Client: The target is Cas2, a CRISPR-associated endoribonuclease, or possibly one domain of it. My binder is a nanobody of 125 residues.

Target sequence: MAYLVDYDIADPKRLRKVAWACEDFGLRKQYSVFFCRLSATDLVRLRSRLYDIVDLDRDQVLFRATLQAVRGPDQGNRAADRAA

Starting nanobody: DVQLVESGGGLVQPGGSLRLSCAASGRTFSDNSMGWFRQAPGKEREFVVAIIGGIIQNDAVSLEGRFTISRDNAKNTVYLQINSLRPEDTAVYYCASSPRRNFRLIGRAAGYTYWGQGTLVTVSS

Computed backbone of the complex, before any changes:
Amino acid sequence: MAYLVDYDIADPKRLRKVAWACEDFGLRKQYSVFFCRLSATDLVRLRSRLYDIVDLDRDQVLFRATLQAVRGPDQGNRAADRAA
Amino acid sequence: DVQLVESGGGLVQPGGSLRLSCAASGRTFSDNSMGWFRQAPGKEREFVVAIIGGIIQNDAVSLEGRFTISRDNAKNTVYLQINSLRPEDTAVYYCASSPRRNFRLIGRAAGYTYWGQGTLVTVSS
């Protein structure tokens, strides 16, 4: 499954750690945006890793599902299949 | 031992905005996973957005940032801000909670233990 990972991190040290974690799983598209092709296991690993880095009161990381990786990063019409 | 009460639903015009609230009582809110789901007439319950700590998961491209979750730990409350409302957003909106991090099931109803009664949002053209 393909995801856009978009983050807003208040602290420079945490920002570098978040960026480093995302580099292990995908390609930077913008300064604070990565495109990541993640298995179900990798998605859990990345979310858990970022959870341990971020400050829950100051930082935010958004995982937005997109279309299958074969179709590219801007086609995410499969999101409803992952709900409930 | 957790109770969730949604509020803020109502009748709104297309293009409008609405903020839903979900007040939690009972056990602590701060470490729980919190999510919003919705169910339109004749459709299955659909995941909207969830928050676990500072991690937010939106699951539908069709929702394109119109749905924003936020959390106020001091009030044990989560909010759902819905912008640019459309008739297809008409649904009963449910708040859900899990006492543990549910990363594997964050977009699935099965990942949540406690549910509110729902609040109806009607978008009338």

What does the site look like?

Consultant: Every structure and binding verdict here comes from computation, not from experiment. Numbering runs sequentially along each chain, with no antibody scheme. The site combines a target helix carrying Arg47, Tyr51 and Asp52 with a strand running from Gln60 to Ala65. The binder's CDR2 pairs with that strand through backbone hydrogen bonds, while CDR3 rests on the helix. We compare each mutant with the template, meaning the best design so far.

Client: Does Gln57Phe with Arg104Leu improve binding?

Consultant: No, predicted binding is far worse, with no reliable pose. In CDR2, Gln57 hydrogen-bonds to the target's Arg47 and the backbone of its Phe63, while Arg104 in CDR3 only grazes the helix. Phenylalanine cannot make those bonds and may be too bulky, but either swap could be responsible.

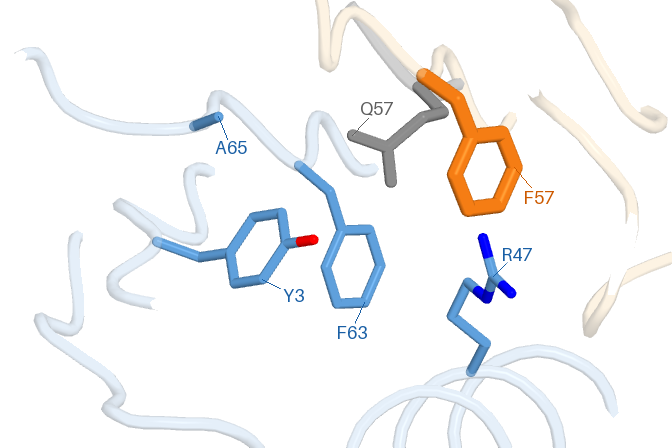
Gln57Phe near the target's Arg47 and Phe63, with the old side chain gray, the new one orange and target residues blue. These views use one predicted model apiece and draw its polar contacts as dashes; the text counts only contacts that most of the models share.

Client: Imagine the template with Arg101Tyr and Ala109Gly. How would its affinity compare?

Consultant: Predicted affinity is far lower, and the binder has no dependable placement. In CDR3, Arg101 lies against the target's Tyr51 and forms a salt bridge with its Asp52, whereas Ala109 has no lasting contact. Losing the charge pair is a plausible cause, though glycine could also loosen the loop.

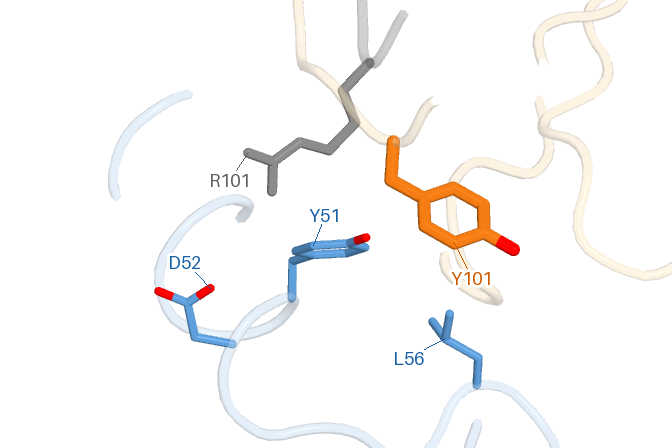
Arg101Tyr beside the target's Tyr51, Asp52 and Leu56.

Client: What consequence do Gly54Arg and Phe103Gly have?

Consultant: Modelled binding becomes much weaker, without a trustworthy complex. The binder's Gly54 makes a backbone hydrogen bond with the target's Val61, and its Phe103 covers the target's Arg47, Ser48 and Tyr51. This pair may crowd the strand pairing while stripping an aromatic ring from the helix.

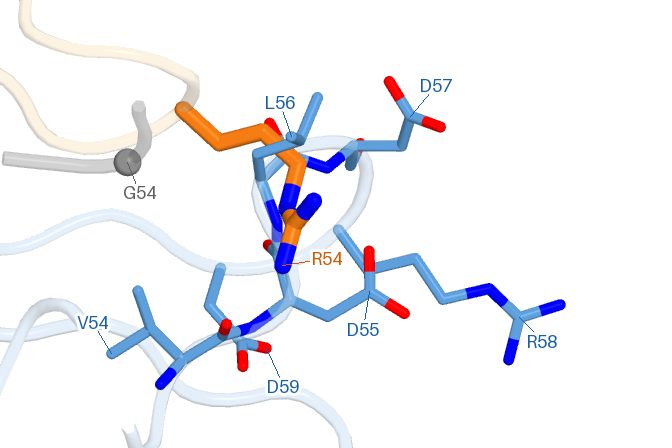
Gly54Arg laid onto the earlier pose, near the target's loop from Val54 to Asp59.

Client: Does Arg104Glu alone improve binding?

Consultant: Yes, predicted binding is better. The binder's Arg104 only brushes the target's Val44 and Arg47, whereas Glu104 settles against Val44. Removing a positive charge near Arg47 probably helps too, although no new salt bridge appears. This mutant becomes the template.

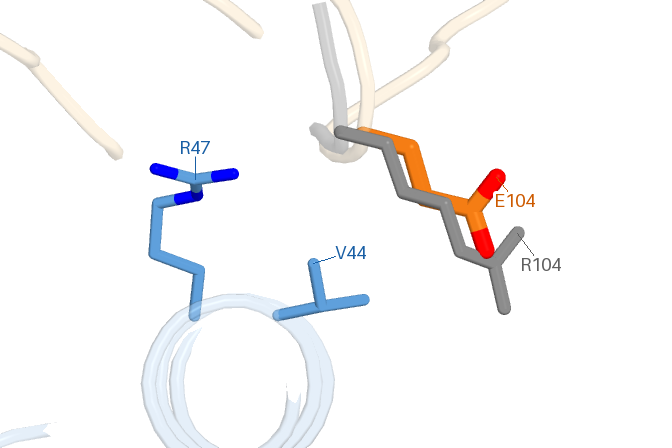
Arg104Glu beside the target's Val44 and Arg47.

Client: Suppose that template gains Gly54Met and Ile55Leu. How would affinity compare?

Consultant: It is expected to be far lower, and the pose becomes uncertain. The binder's Ile55 nestles between helix and strand, touching the target's Arg47, Leu50, Tyr51, Val61 and Phe63. Leucine is equally hydrophobic but branches differently, and methionine adds bulk where glycine meets the strand. Either could spoil the fit.

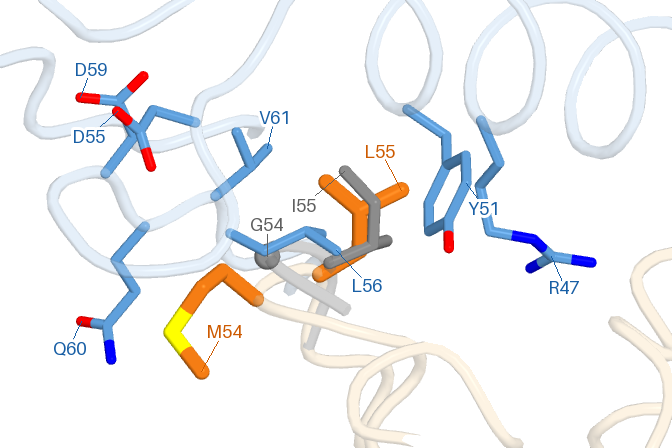
Ile55Leu and Gly54Met among target residues including Arg47, Tyr51, Leu56 and Val61.

Client: What do Gly53Arg and Phe103Arg do to binding?

Consultant: Binding is predicted to weaken sharply, with no convincing arrangement. In CDR2, Gly53 lightly touches the target's Tyr51 and Leu56, so a long side chain may lack room. At binder position 103, arginine replaces a packing ring with positive charge beside the target's Arg47. The two effects cannot be separated.

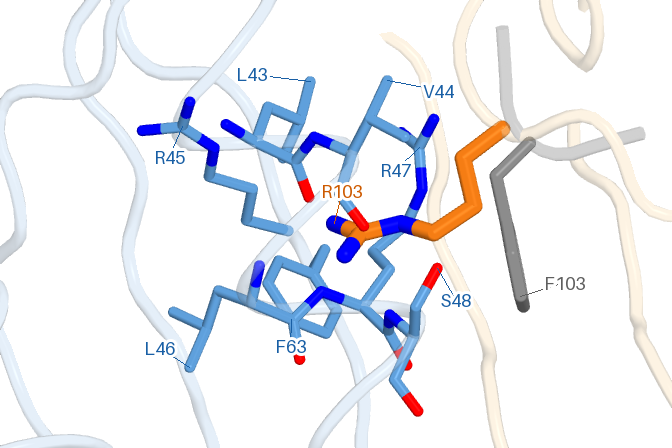
Phe103Arg laid onto the earlier pose, near the target's Val44, Arg47 and Ser48.

Client: Does Ile56Leu improve binding?

Consultant: No, this one swap makes predicted binding far worse and leaves no reliable pose. The binder's Ile56 rests on the target's Gln60 and Leu62, and its backbone bonds to the target's Val61 and Phe63. Isoleucine branches at the beta carbon, which favors an extended strand, so I infer that shape matters here beyond hydrophobicity.

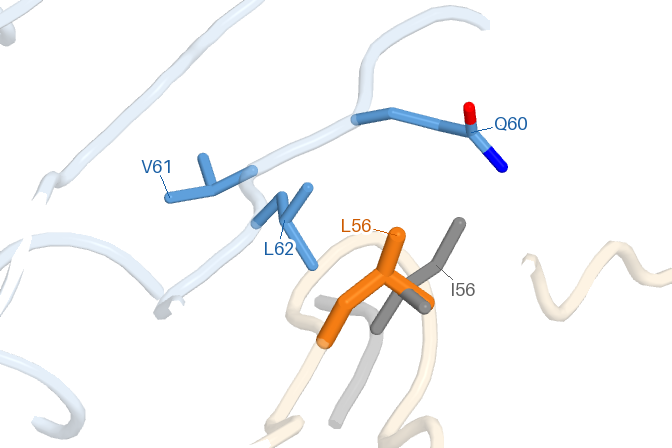
Ile56Leu against the target's Gln60, Val61 and Leu62.

Client: Imagine Ile55Val together with Ile56Leu. Where would affinity stand?

Consultant: Far below the template's, by prediction, again without a settled pose. Valine keeps the branching at binder position 55 but offers one carbon less to the groove between helix and strand. Since Ile56Leu is so damaging alone, we learn little about valine, except that it gives no rescue.

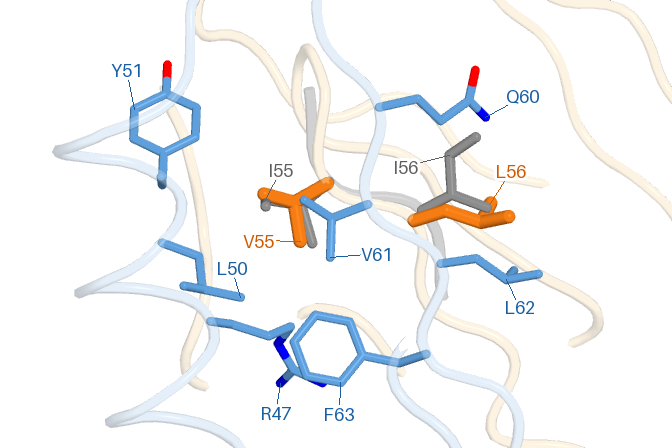
Ile55Val and Ile56Leu near the target's Leu50, Tyr51, Val61, Leu62 and Phe63.

Client: What consequence does Asp59Phe have?

Consultant: Computed binding becomes much weaker, and no credible complex forms. In CDR2, Asp59 makes only glancing contact with the target's Ala65, which does not explain so large a loss. Its charge may matter, or the ring may disturb the loop.

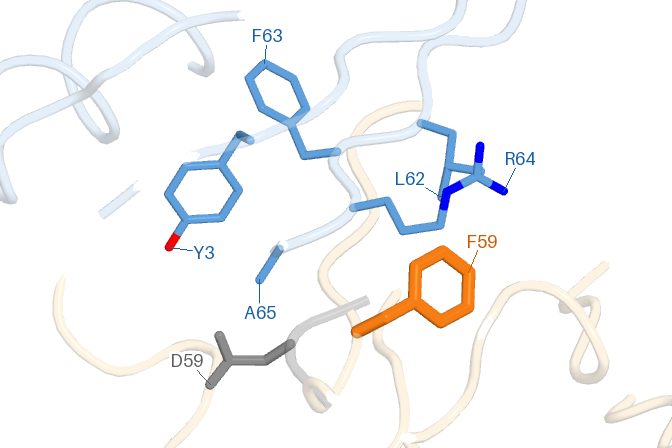
Asp59Phe laid onto the earlier pose, near the target's Phe63, Arg64 and Ala65.

Client: Does Asp31Arg with Asn58Asp improve binding?

Consultant: Yes, the prediction improves. The binder's Asn58 touches the target's Leu62 and pairs with the backbone of its Phe63. Asp58 keeps that bond but lies against the target's Arg64, forming a salt bridge, and the binder's Ala60 also meets Arg64. In CDR1, Arg31 grazes the target's Tyr51, as aspartate does, plus its Leu56. The salt bridge is the likelier contributor, though neither swap is isolated. Both enter the template.

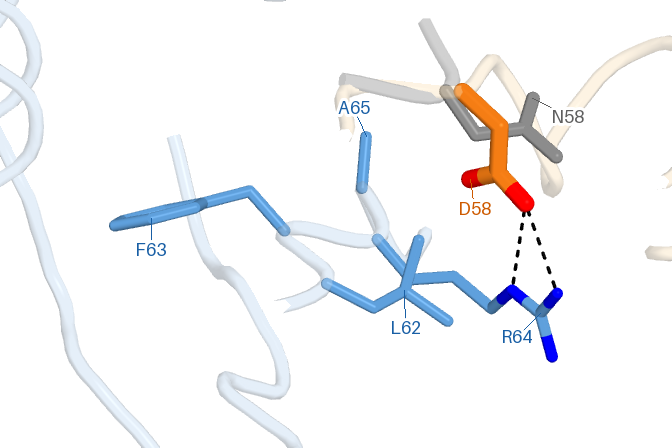
Asn58Asp beside the target's Leu62, Phe63, Arg64 and Ala65.

Client: Picture this template differing only by Ile56Phe. How would affinity compare?

Consultant: Predicted affinity is far lower, with no dependable placement. Like leucine, phenylalanine lacks beta branching, and it is larger still. Both results suggest that isoleucine's shape suits packing over the target's Gln60 and Leu62 while the backbones stay paired.

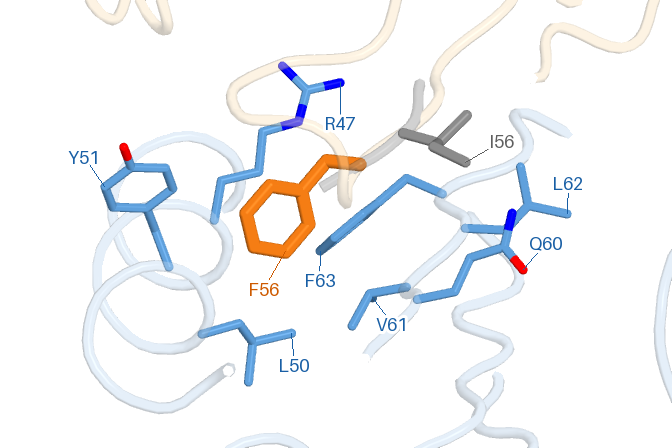
Ile56Phe near the target's strand from Gln60 to Phe63.

Client: What consequence do Ile52Val and Gln57Ile have?

Consultant: Modelled binding becomes much stronger. In CDR2, Val52 keeps isoleucine's contact with the target's Tyr51. Ile57 gives up glutamine's hydrogen bond to the target's Arg47 and its contact with Phe63, and leans on Arg47 instead. The binder's Asp58 gains a backbone bond to the target's Ala65, and its Asp59 gains a salt bridge with Arg47.

Some contacts go: the binder's Ile55 leaves Arg47, its Phe103 loses a backbone hydrogen bond to that residue, and its Ala60 leaves the target's Arg64. Perhaps isoleucine steadies the longer strand pairing and frees Arg47 for the aspartate, but valine may share the credit. Both swaps join the template.

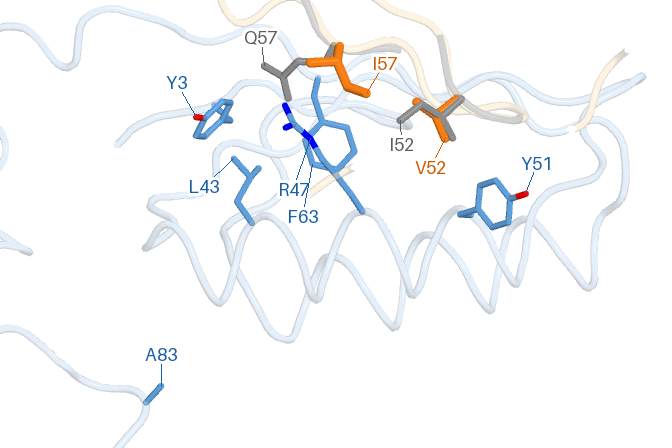
Gln57Ile and Ile52Val with the target's Arg47, Tyr51 and Phe63.

Client: Does Arg31Val with Gly54Leu improve binding?

Consultant: No, predicted binding is far worse, and the pose is unreliable. The binder's Arg31 only skims the target's Tyr51, while its Gly54 bonds to the backbone of the target's Val61. I suspect crowding at position 54, though it changes only alongside other swaps.

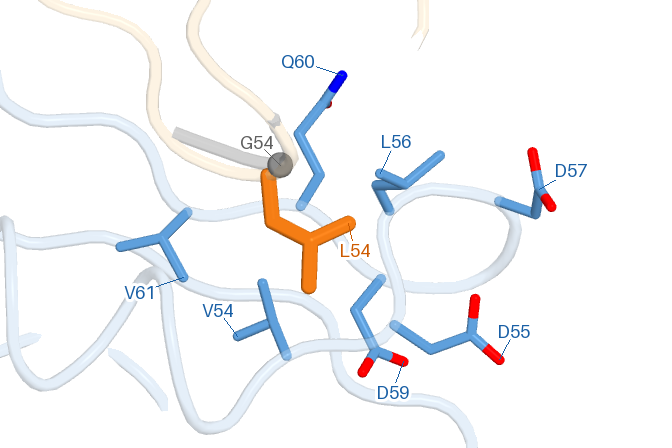
Gly54Leu laid onto the earlier pose, near the target's Leu56, Asp59 and Val61.

Client: Imagine only Asp58Ile. How would affinity compare?

Consultant: It is expected to be far lower. The binder's Ile58 retains both backbone bonds, to the target's Phe63 and Ala65, and touches its Leu62, but loses the packing and salt bridge with its Arg64. That points to the negative charge as valuable here, beyond the strand pairing.

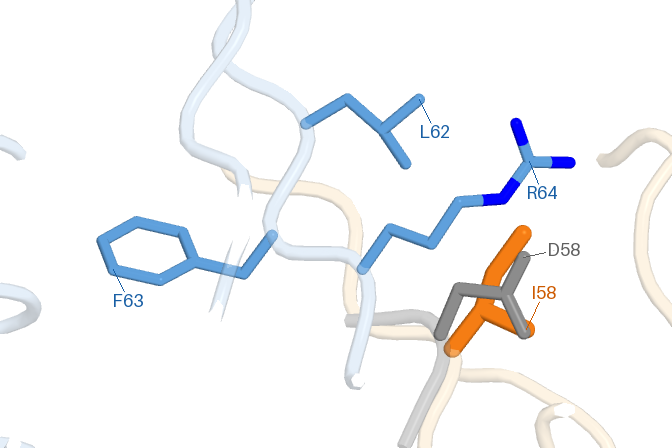
Asp58Ile beside the target's Leu62, Phe63 and Arg64.

Client: What consequence does Ile57Leu have?

Consultant: Predicted binding becomes weaker. Either binder side chain sits against the target's Arg47, so contacts alone do not explain the drop. As at neighboring position 56, beta branching may help hold CDR2 extended.

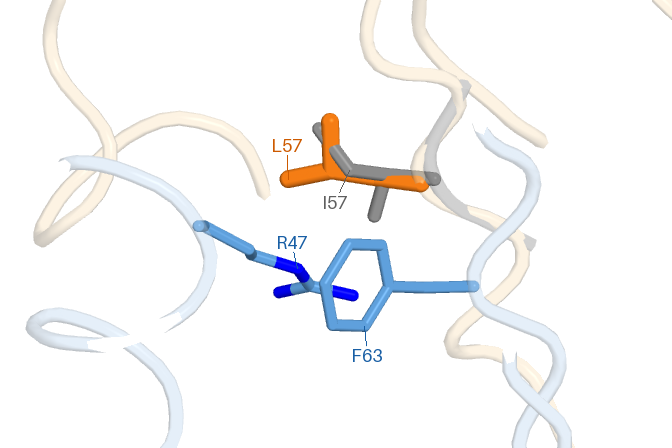
Ile57Leu beside the target's Arg47 and Phe63.

Client: Does Ser30Glu with Asp59Gln improve binding?

Consultant: No, computed binding is far worse. In CDR1, Glu30 touches the target's Leu56 just as serine does. The binder's Gln59 still reaches the target's Arg47, but through a hydrogen bond instead of a salt bridge. Lost charge is the likelier cause, consistent with Asp59Phe, although the glutamate may contribute.

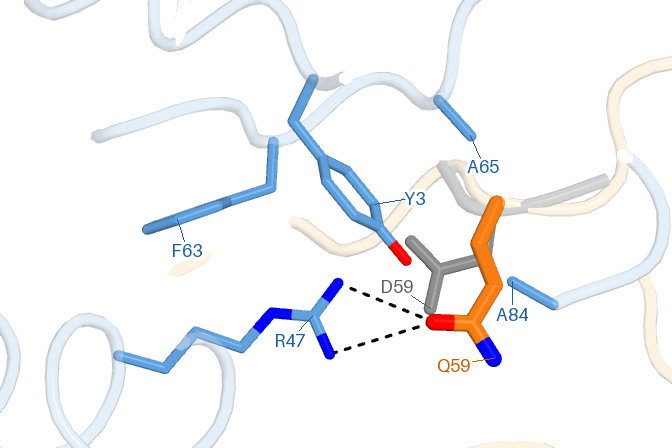
Asp59Gln near the target's Arg47, Phe63 and Ala65.

Client: Suppose the template takes Gly54Val and Ile55Gln. How would affinity compare?

Consultant: Predicted affinity is far lower, with no trustworthy complex. Glutamine replaces the binder's Ile55 with a polar group among the target's Leu50, Tyr51, Val61 and Phe63, and valine adds bulk where Gly54 pairs with the strand. Either may be harmful.

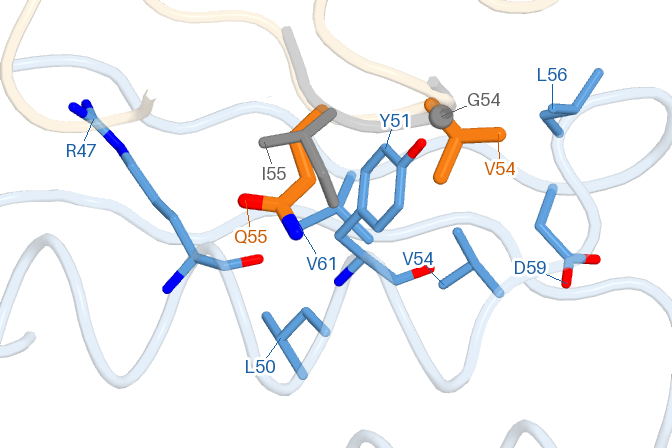
Ile55Gln and Gly54Val laid onto the earlier pose, near the target's Leu50, Tyr51 and Val61.

Client: Which design comes out best overall?

Consultant: The template carrying Asp31Arg, Ile52Val, Gln57Ile, Asn58Asp and Arg104Glu. Its predicted binding is far better than the starting nanobody's, and its interface is modelled with confidence.

Final sequence: DVQLVESGGGLVQPGGSLRLSCAASGRTFSRNSMGWFRQAPGKEREFVVAIVGGIIIDDAVSLEGRFTISRDNAKNTVYLQINSLRPEDTAVYYCASSPRRNFELIGRAAGYTYWGQGTLVTVSS

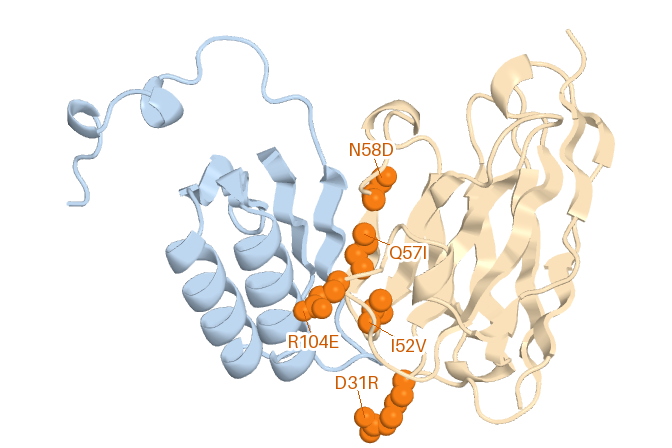
The whole final complex, with the target pale blue, the binder pale orange and side chains that differ from the start as orange spheres.

Client: So what does this target want from a binder?

Consultant: The predictions favor a CDR2 that pairs with the target's strand from Val61 to Ala65. On the binder, that means Ile55 in the hydrophobic groove, isoleucine at 56 and 57, and aspartates at 58 and 59 to meet the target's Arg64 and Arg47, respectively. Along the helix, they favor Glu104 over arginine beside the target's Val44. They also support keeping the binder's Phe103 on the target's Tyr51 and its Arg101 by the target's Asp52, though that evidence comes from paired swaps.

They argue against leucine at binder positions 56 or 57, phenylalanine at 56, and removing either aspartate's charge. Gly53 and Gly54 are probably best left small, since every mutant enlarging either loses its modelled pose, albeit always with a second swap.